Edits to a helical minibinder against a HIT family protein

Target, a HIT family protein: MTDCPFCQMKDTIFENELAQAFYDAYPVSEGHMLITPKRHVSSYFEMTKAERKAIEELLDLSKDNLTDKFHAEAYNIGINVGKAAGQTVFHCHVHLIPRHQGDVKNPTGGVRGVIPEKQNYR

Starting binder, 77 residues: NMTPEERYEYHLMWYLYYRYLYEKNRGYRQAAIAKGTPGSLRRAKRLLRIMGRIADLIEEEAALVAQAAREIRRQQQ

Structure prediction before any mutation:
């Protein structure tokens, strides 16, 4: 069954032998990218070492692209692994979210905001 | 176990895929070089490394296609 949205990506920005990178269809910020293995595997922890290196390589390319094209000043990188962590597409995908000064009122804590009441510890 | 005909088709498929992937990355690299910023030139270097690995895969698949083709011809004699 090939109804996974990431198994047949056609609009990739970068692609190597085991991974692909593309813009998120539902971006949280301008330039929000996803980096995924080509293989349909749901969990980051089930990826091979080669797949992890392939993703890391595209993360570097994608970060440089976001700096160049969108003048990104900072980045959040995150992976939702499992339904309890909010994963809704069970093909592993790494979020690369470009940030700009002032894009939220209080950005302190960053990814701590996955538990919203724990994000701001000041 | 694959027959020689099955091995031929299997490796030809990968050969063609890696050729496509090589050209896609070559296009990305050409665009990065044209932009000419320090960041884009750093990306061009990374893309060249990707292309080099893909070129090795193309060479490996081409050899396996040729090997299967020779076996098919031997079986037809």
């Amino acid at each position: 069954m090939t109804d996974c949205p990431f198994c047949q990506m056609k609009d990739t920005i970068f692609e190597n032998e085991l991974a692909q990178a593309f813009y998120d269809a539902y971006p949280v910020s301008e330039g929000h990218m996803l980096i995924t293995p080509k293989r349909h595997v749901s969990s980051y922890f089930e990826m091979t070492k080669a797949e992890r290196k392939a993703i890391e390589e595209l993360l570097d390319l994608s970060k440089d692209n976001l700096t160049d094209k969108f003048h990104a000043e900072a980045y959040n990188i995150g992976i939702n692994v499992g339904k309890a962590a909010g994963q809704t597409v069970f093909h592993c995908h790494v979020h690369l979210i470009p940030r700009h000064q002032g894009d939220v009122k209080n950005p302190t804590g960053g990814v701590r905001g996955v538990i919203p009441e724990k994000q701001n510890y000041r | 176990n694959m027959t020689p005909e099955e091995r031929y088709e299997y490796h030809l498929m990968w050969y063609l895929y890696y050729r496509y992937l090589y050209e896609k990355n070559r296009g990305y690299r050409q665009a990065a070089i044209a932009k000419g910023t320090p960041g884009s030139l750093r990306r061009a270097k990374r893309l060249l490394r990707i292309m080099g690995r893909i070129a090795d895969l193309i060479e490996e698949e081409a050899a396996l296609v040729a090997q299967a083709a020779r076996e098919i011809r031997r079986q037809q004699q």

The site was a largely acidic surface of the target. One side, a short strand with its flanking loop residues, ran through T12, I13, F14, E15, N16 and E17, with K38 nearby. The other was a helix presenting E57, D60, L61, K63, D64, N65, T67 and D68. Among these mostly polar residues, I13, F14 and L61 offered nonpolar surface.

The binder's first helix addressed the strand side through Y17, L21, K24, N25 and Y28, while its K35 and the loop residue T37 reached target D68. Its second helix laid R42, R43, R46 and L47 against the target helix, with I50 and R53 spanning both sides. All structures and binding outcomes here are predictions, with no experimental measurements behind them. Each design was made from, and compared with, the best one so far, called the reference.

1. The R53Y variant was predicted to bind far more weakly than the starting reference. In the binder's second helix, R53 had formed salt bridges with target E17 and E57, tying the two sides of the site together. With tyrosine there, no reliable bound arrangement emerged. A neutral aromatic ring presumably could not replace a long, positive side chain between two carboxylates. The edit was dropped.

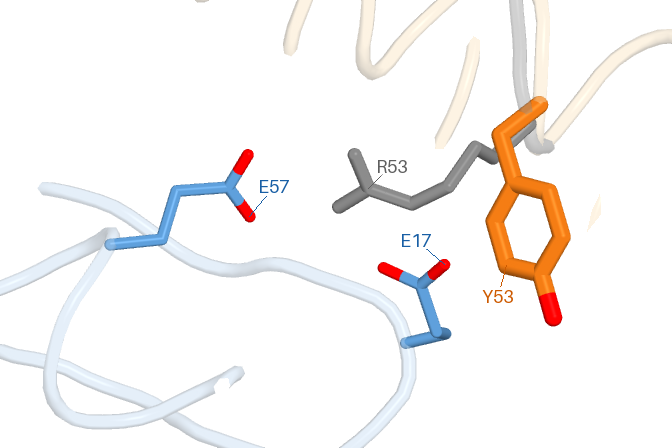
R53Y laid onto the reference pose near target E17 and E57, with the old side chain gray, the new one orange and target residues blue. Throughout, dashed lines are the polar contacts of just the one model drawn; only those that persist from model to model count as bonds in the text.

2. The bottom line on R46L was improved predicted binding. The arginine, in the second helix, had lain against target D60 and L61 and made a salt bridge with D60. Leucine gave up that bridge, kept L61 and reached target E57, while binder R43 lost its packing against target D68. The ion pair was apparently dispensable, and a compact hydrocarbon side chain may have been a better neighbor for L61. This design became the reference.

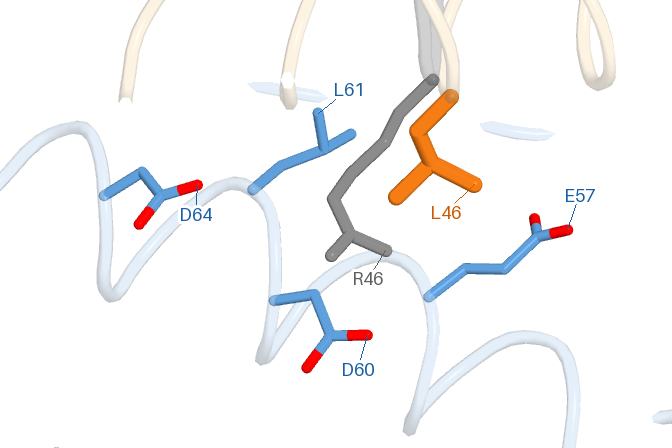
R46L with target E57, D60, L61 and D64.

3. G39E probably impaired binding, according to the prediction. Near the start of the second helix, the glycine had only grazed target D64, and the glutamate rested against it. Bringing one acid up to another may have cost more than the added contact returned in this particular setting, though the contacts did not establish a cause. The reference kept G39.

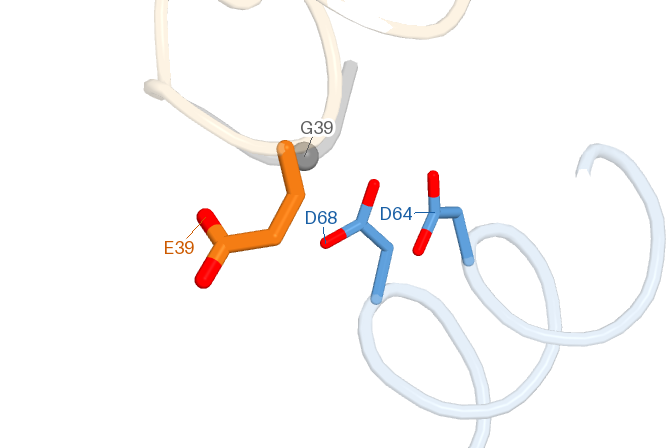
G39E with target D64 and D68.

4. It seemed that Y28M and R43M, placed together in the reference, were favorable to predicted binding. In the first helix, Y28 had contacted target I13 and F14 and hydrogen-bonded to the I13 backbone; methionine kept only F14. In the second helix, M43 gave up the arginine's salt bridge to target D68 and its hydrogen bond to the D64 backbone, and lay along target L61, D64 and N65. Binder K24 moved its hydrogen bond to the backbone of target T12 and lost its salt bridge with E15, and binder L46 shifted from target E57 to D60. Flexible nonpolar side chains plausibly suited the F14 and L61 surface, but neither edit could be credited alone. Both were carried forward.

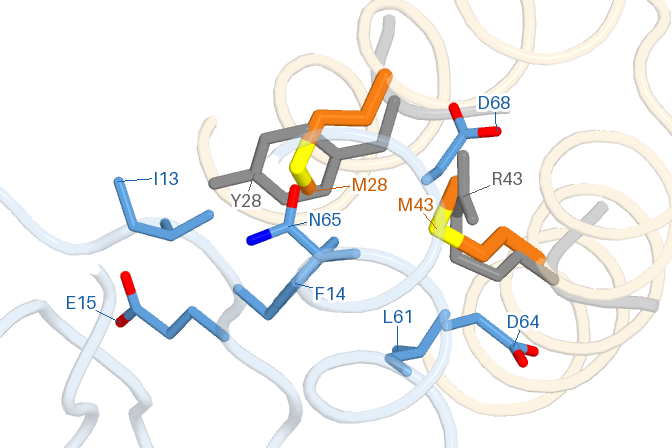
R43M and Y28M with target I13, F14, L61, D64, N65 and D68.

5. The variant with R42K and L47R was expected to bind far more weakly than the reference. In the second helix, R42 had paired with target D64, close to the like charge of K63, and L47 had rested on target L61. The variant could not be placed on the target with any certainty. Putting a charged group on a leucine-to-leucine contact looked the more disruptive change, although its effect was not isolated. Neither edit was kept.

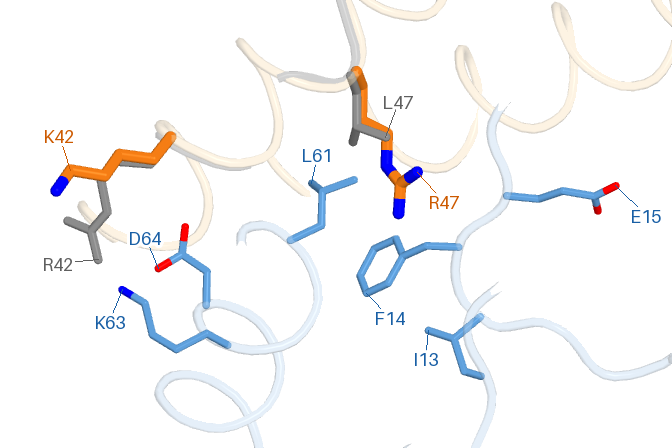
R42K and L47R laid onto the reference pose near target F14, L61, K63 and D64.

6. For Y20E with L21K, the computed verdict was much poorer binding. Both positions lay in the first helix, where Y20 had only brushed target E15 and L21 had sat against E15 and N16. No dependable complex was found. Lysine might look attractive beside an acidic strand, but the leucine's nonpolar fit may have mattered more, and the new glutamate could have repelled target E15. The pair was discarded.

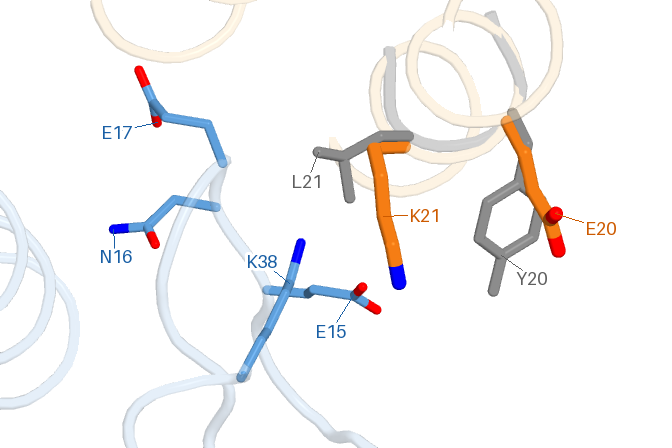
L21K and Y20E laid onto the reference pose near target E15, N16, E17 and K38.

7. L46G with R53P probably impaired binding severely, as modelled. Glycine lost target D60 and scarcely reached L61, while proline held neither of the arginine's salt bridges to target E17 and E57. A new contact between binder L47 and target F14 did not compensate. Glycine and proline are both poor helix formers, so the second helix itself may also have suffered. The reference stood.

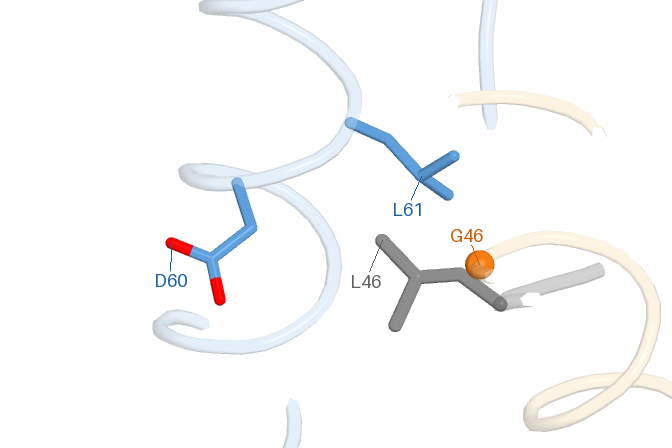
L46G with target D60 and L61.

8. G39E and M43V, introduced together, appeared inconsequential for predicted binding. This time E39 lay against target D64, T67 and D68, with its charge close to that of D68. V43 retained target L61 and D64 and exchanged N65 for F14, and binder K24 gained a hydrogen bond to target T12. Gains and losses may have cancelled, or both edits may have mattered little. Neither was adopted from this design.

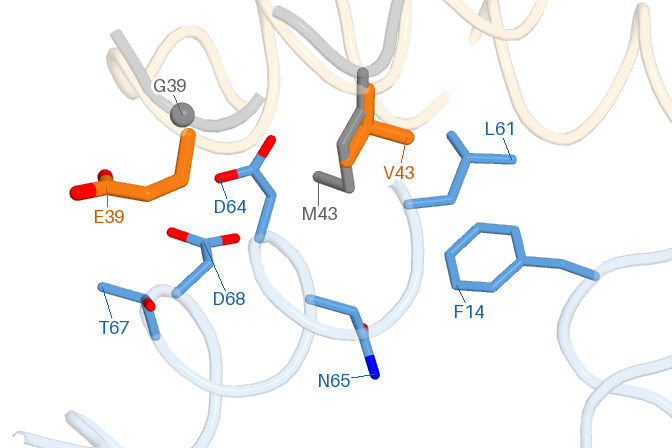
M43V and G39E with target F14, L61, D64, N65, T67 and D68.

9. The variant carrying Y17F and R53K was predicted to show far weaker binding than the reference. Binder Y17, in the first helix, had hydrogen-bonded to target E15 and K38, and phenylalanine lacks the hydroxyl needed for that. Lysine kept the charge of R53 but not the broad guanidinium group that had spanned target E17 and E57. These conservative-looking edits left no well-defined binding mode, and either could have been responsible. Both were dropped.

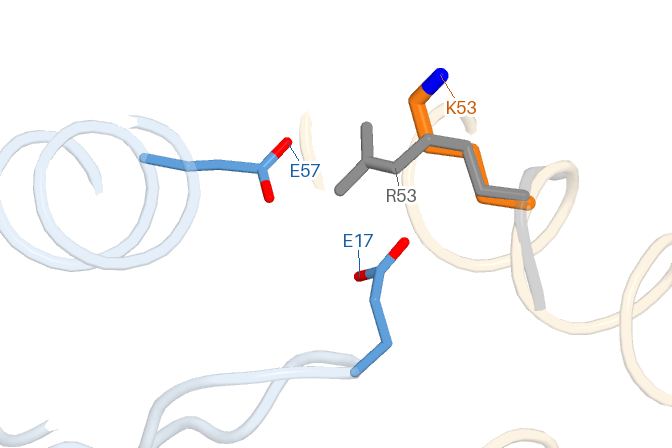
R53K laid onto the reference pose near target E17 and E57.

10. The bottom line on R53P alone was much poorer predicted binding. The salt bridges to target E17 and E57 disappeared, and proline made no lasting contact in their place. Binder L21 also lost target N16, and binder I50 lost target E57, although binder K24 gained a hydrogen bond to T12. Proline was thus enough for a large loss without L46G, probably through both the missing charge and a disturbed helix. R53 stayed.

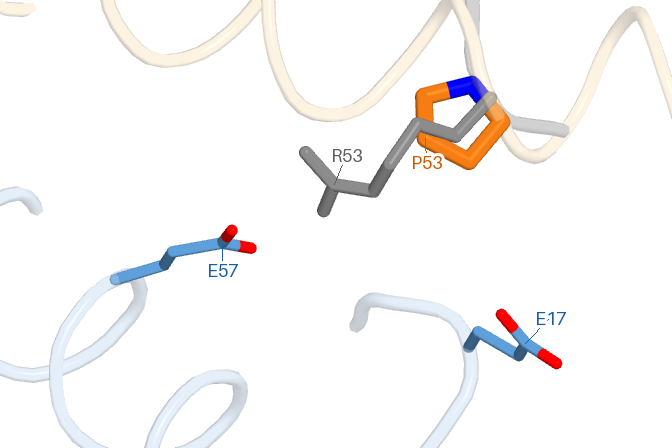
R53P with target E17 and E57.

11. L21V with R42K probably impaired binding, going by the computation. The shorter valine kept target E15 but no longer reached N16. K42 still lay against target D64 and near K63, but without the arginine's salt bridge. Binder Y17, K24 and I54 gained packing against target K38, T12 and E17, respectively, while binder L46 lost D60. Each edit removed a contact, so both may have contributed, and neither was kept.

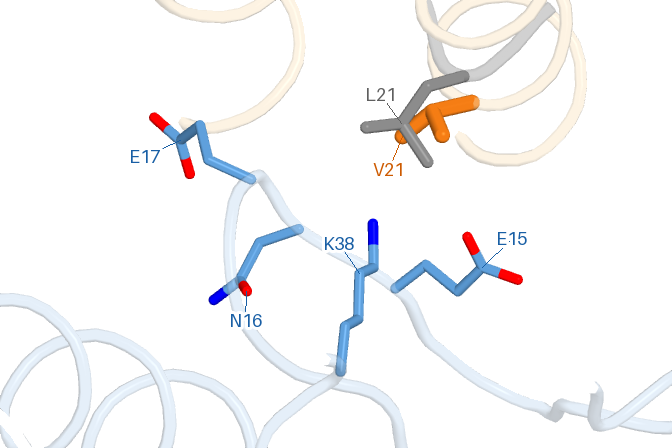
L21V with target E15, N16, E17 and K38.

12. It seemed that M28L and G39E, placed in the reference, favored modelled binding. Leucine sat on target F14 as methionine had. E39 covered target D64, T67 and D68, despite the like charge of D68. Binder T37 gained packing against D68, and binder L57 lost contact with target E17. The less flexible leucine may have fitted F14 at lower cost, and glutamate may have steadied the start of the second helix. Since G39E had hurt on its own while R43 was present, and M28L was not tested alone, the gain could be assigned only to the pair. Both edits entered the reference.

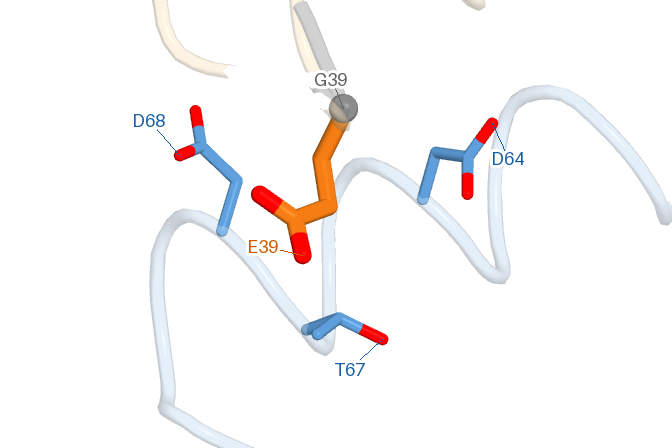
G39E with target D64, T67 and D68.

13. The L28Y and R53K variant was expected to bind far more weakly than this reference. It returned the original tyrosine to the position facing target F14, and again offered lysine to target E17 and E57. No trustworthy bound structure resulted. Tyrosine had been compatible with a defined complex in the starting design, whereas R53K had also figured in the large loss of design 9. Suspicion therefore fell on the lysine, without proof, and the reference was unchanged.

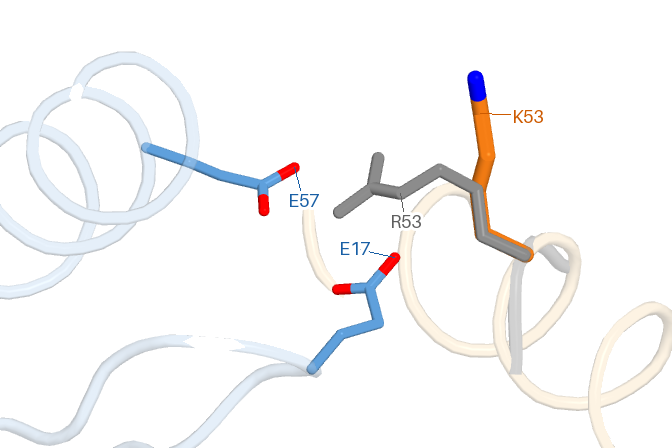
R53K laid onto the reference pose near target E17 and E57.

14. For S40Q with I50L, the result was much poorer computed binding. In the second helix, S40 had just reached target D68, and glutamine found no steady partner. L50 contacted target L61 instead of N16 and E57, and the binder shifted on the target. Binder Y17 traded its hydrogen bond with target E15 for one to the E17 backbone, and both it and binder Y18 leaned on E17. Binder K24 lost its bond to the target T12 backbone, and binder K35 its packing against D68. Isoleucine's branching may have helped hold the register, though the edits were not separated. Both were rejected.

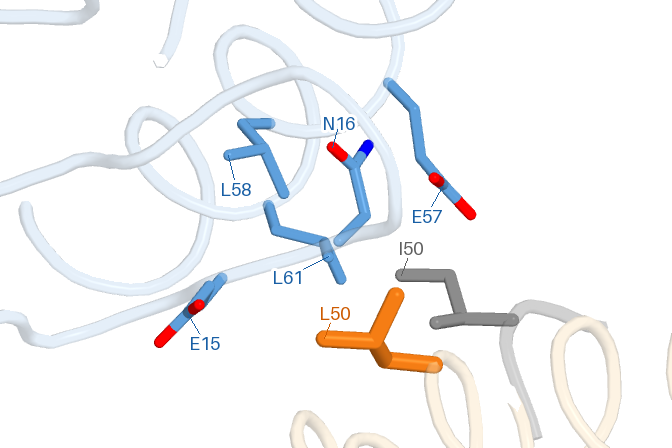
I50L with target E15, N16, E57, L58 and L61.

15. M43F with L47M probably impaired binding greatly, by the prediction. In the reference, M43 by now touched target F14 as well as L61, D64 and N65, and L47 shared L61. The variant had no convincing placement on the target. Both replacements were hydrophobic, which suggested a problem of shape: a rigid ring might not fit where methionine had threaded, or M47 might not reproduce the leucine's fit. Neither was retained.

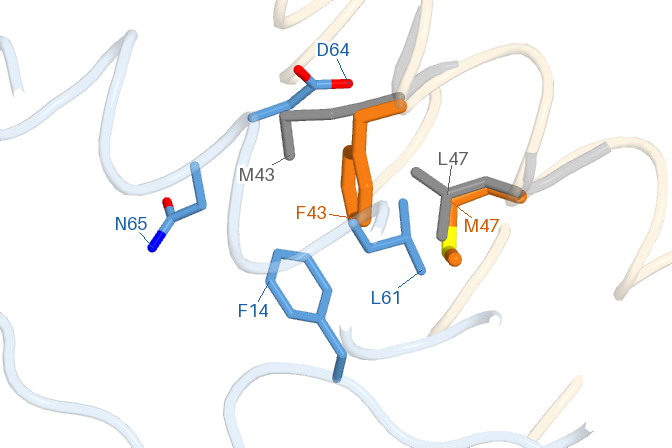
M43F and L47M laid onto the reference pose near target F14, L61, D64 and N65.

16. L21D and M43L together appeared strongly unfavorable to predicted binding. Aspartate put a short, negative side chain where leucine had covered target E15 and N16, inviting repulsion from E15. Leucine at binder position 43 replaced an unbranched chain that had extended across target F14, L61, D64 and N65. With no reliable complex to inspect, the aspartate was the likelier cause on chemical grounds only. The pair was dropped.

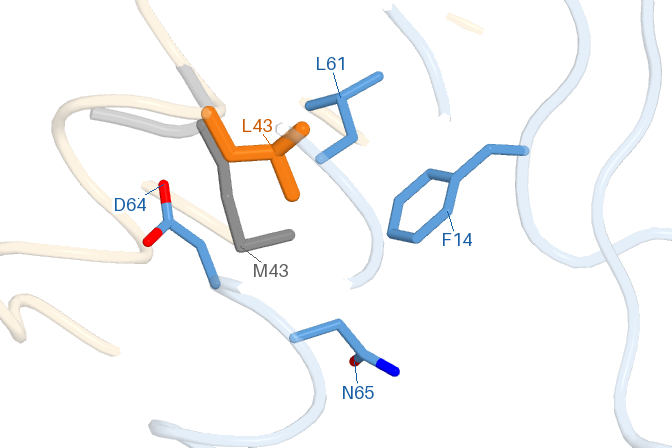
M43L laid onto the reference pose near target F14, L61, D64 and N65.

17. The variant with L46K and G52A was predicted to bind on par with the reference. Lysine preserved the leucine's contacts with target D60 and L61 and added salt bridges to D60 and D64. Binder position 52, also in the second helix, had no regular target contact before or after. Meanwhile binder T37 lost its packing against target D68, and binder E39 and R42 lost theirs against D64, perhaps offsetting the new ion pairs. The reference kept L46 and G52.

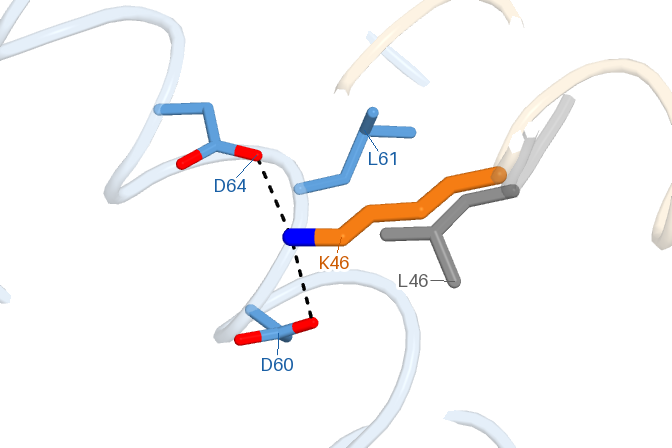
L46K with target D60, L61 and D64.

18. The bottom line on Y17M with L21S was far poorer predicted binding. Methionine could not supply the tyrosine's hydrogen bonds to target E15 and K38, and serine offered little of the leucine's bulk against target E15 and N16. No well-defined complex emerged, presumably because the first helix had lost much of its hold on the strand. The edits' separate shares were unknown, and neither was kept.

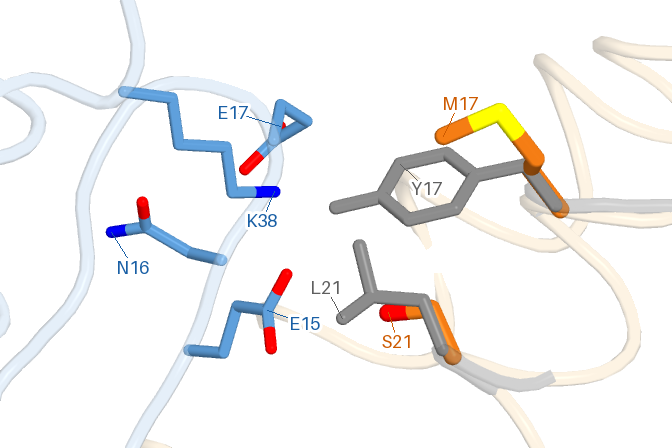
L21S and Y17M laid onto the reference pose near target E15, N16, E17 and K38.

The best design overall was design 12, which carried Y28L, G39E, R43M and R46L relative to the start. It was predicted to bind far better than the starting binder, through a well-defined interface.

Final binder: NMTPEERYEYHLMWYLYYRYLYEKNRGLRQAAIAKGTPESLRMAKLLLRIMGRIADLIEEEAALVAQAAREIRRQQQ

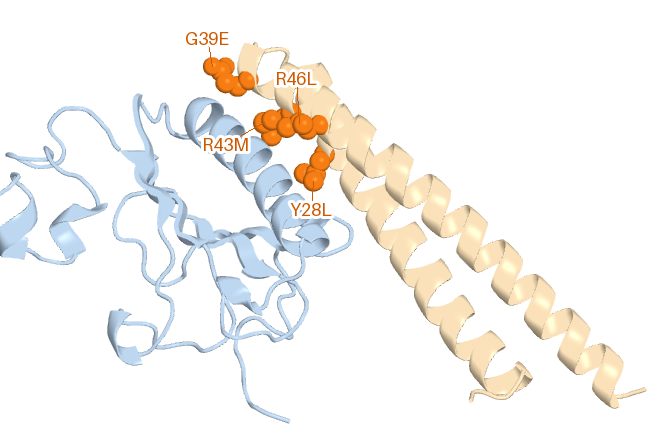
The whole final complex, with the target pale blue, the binder pale orange and the side chains that differ from the start as orange spheres.

For this target, the predictions favored aliphatic side chains over target F14 and L61: leucine at binder positions 28, 46 and 47, and methionine at 43. Valine at 43 and lysine at 46 were tolerated in paired edits, but extra salt bridges from position 46 brought no net gain, acidic as the site was. Around that center, they favored specific polar partners: binder R53 between target E17 and E57, binder Y17 bonding to E15 and K38, and binder R42 pairing with D64. Binder L21 and I50 supplied fitted nonpolar contacts around target N16. Binder K24 and N25 held the target backbone at T12 and E15, and binder K35 and T37 held D68, though these positions were never varied. Glutamate at binder position 39 was acceptable only in some combinations.

The predictions argued most directly against replacing binder R53, since every design that did so fared far worse. Paired edits also counted against charged or smaller residues at binder position 21, losing the hydroxyl at 17, lysine at 42, a ring at 43, glycine at 46, arginine or methionine at 47, and even leucine for isoleucine at 50. At these positions the predictions appeared to favor a particular side-chain shape, and matching charge or hydrophobicity was no guarantee.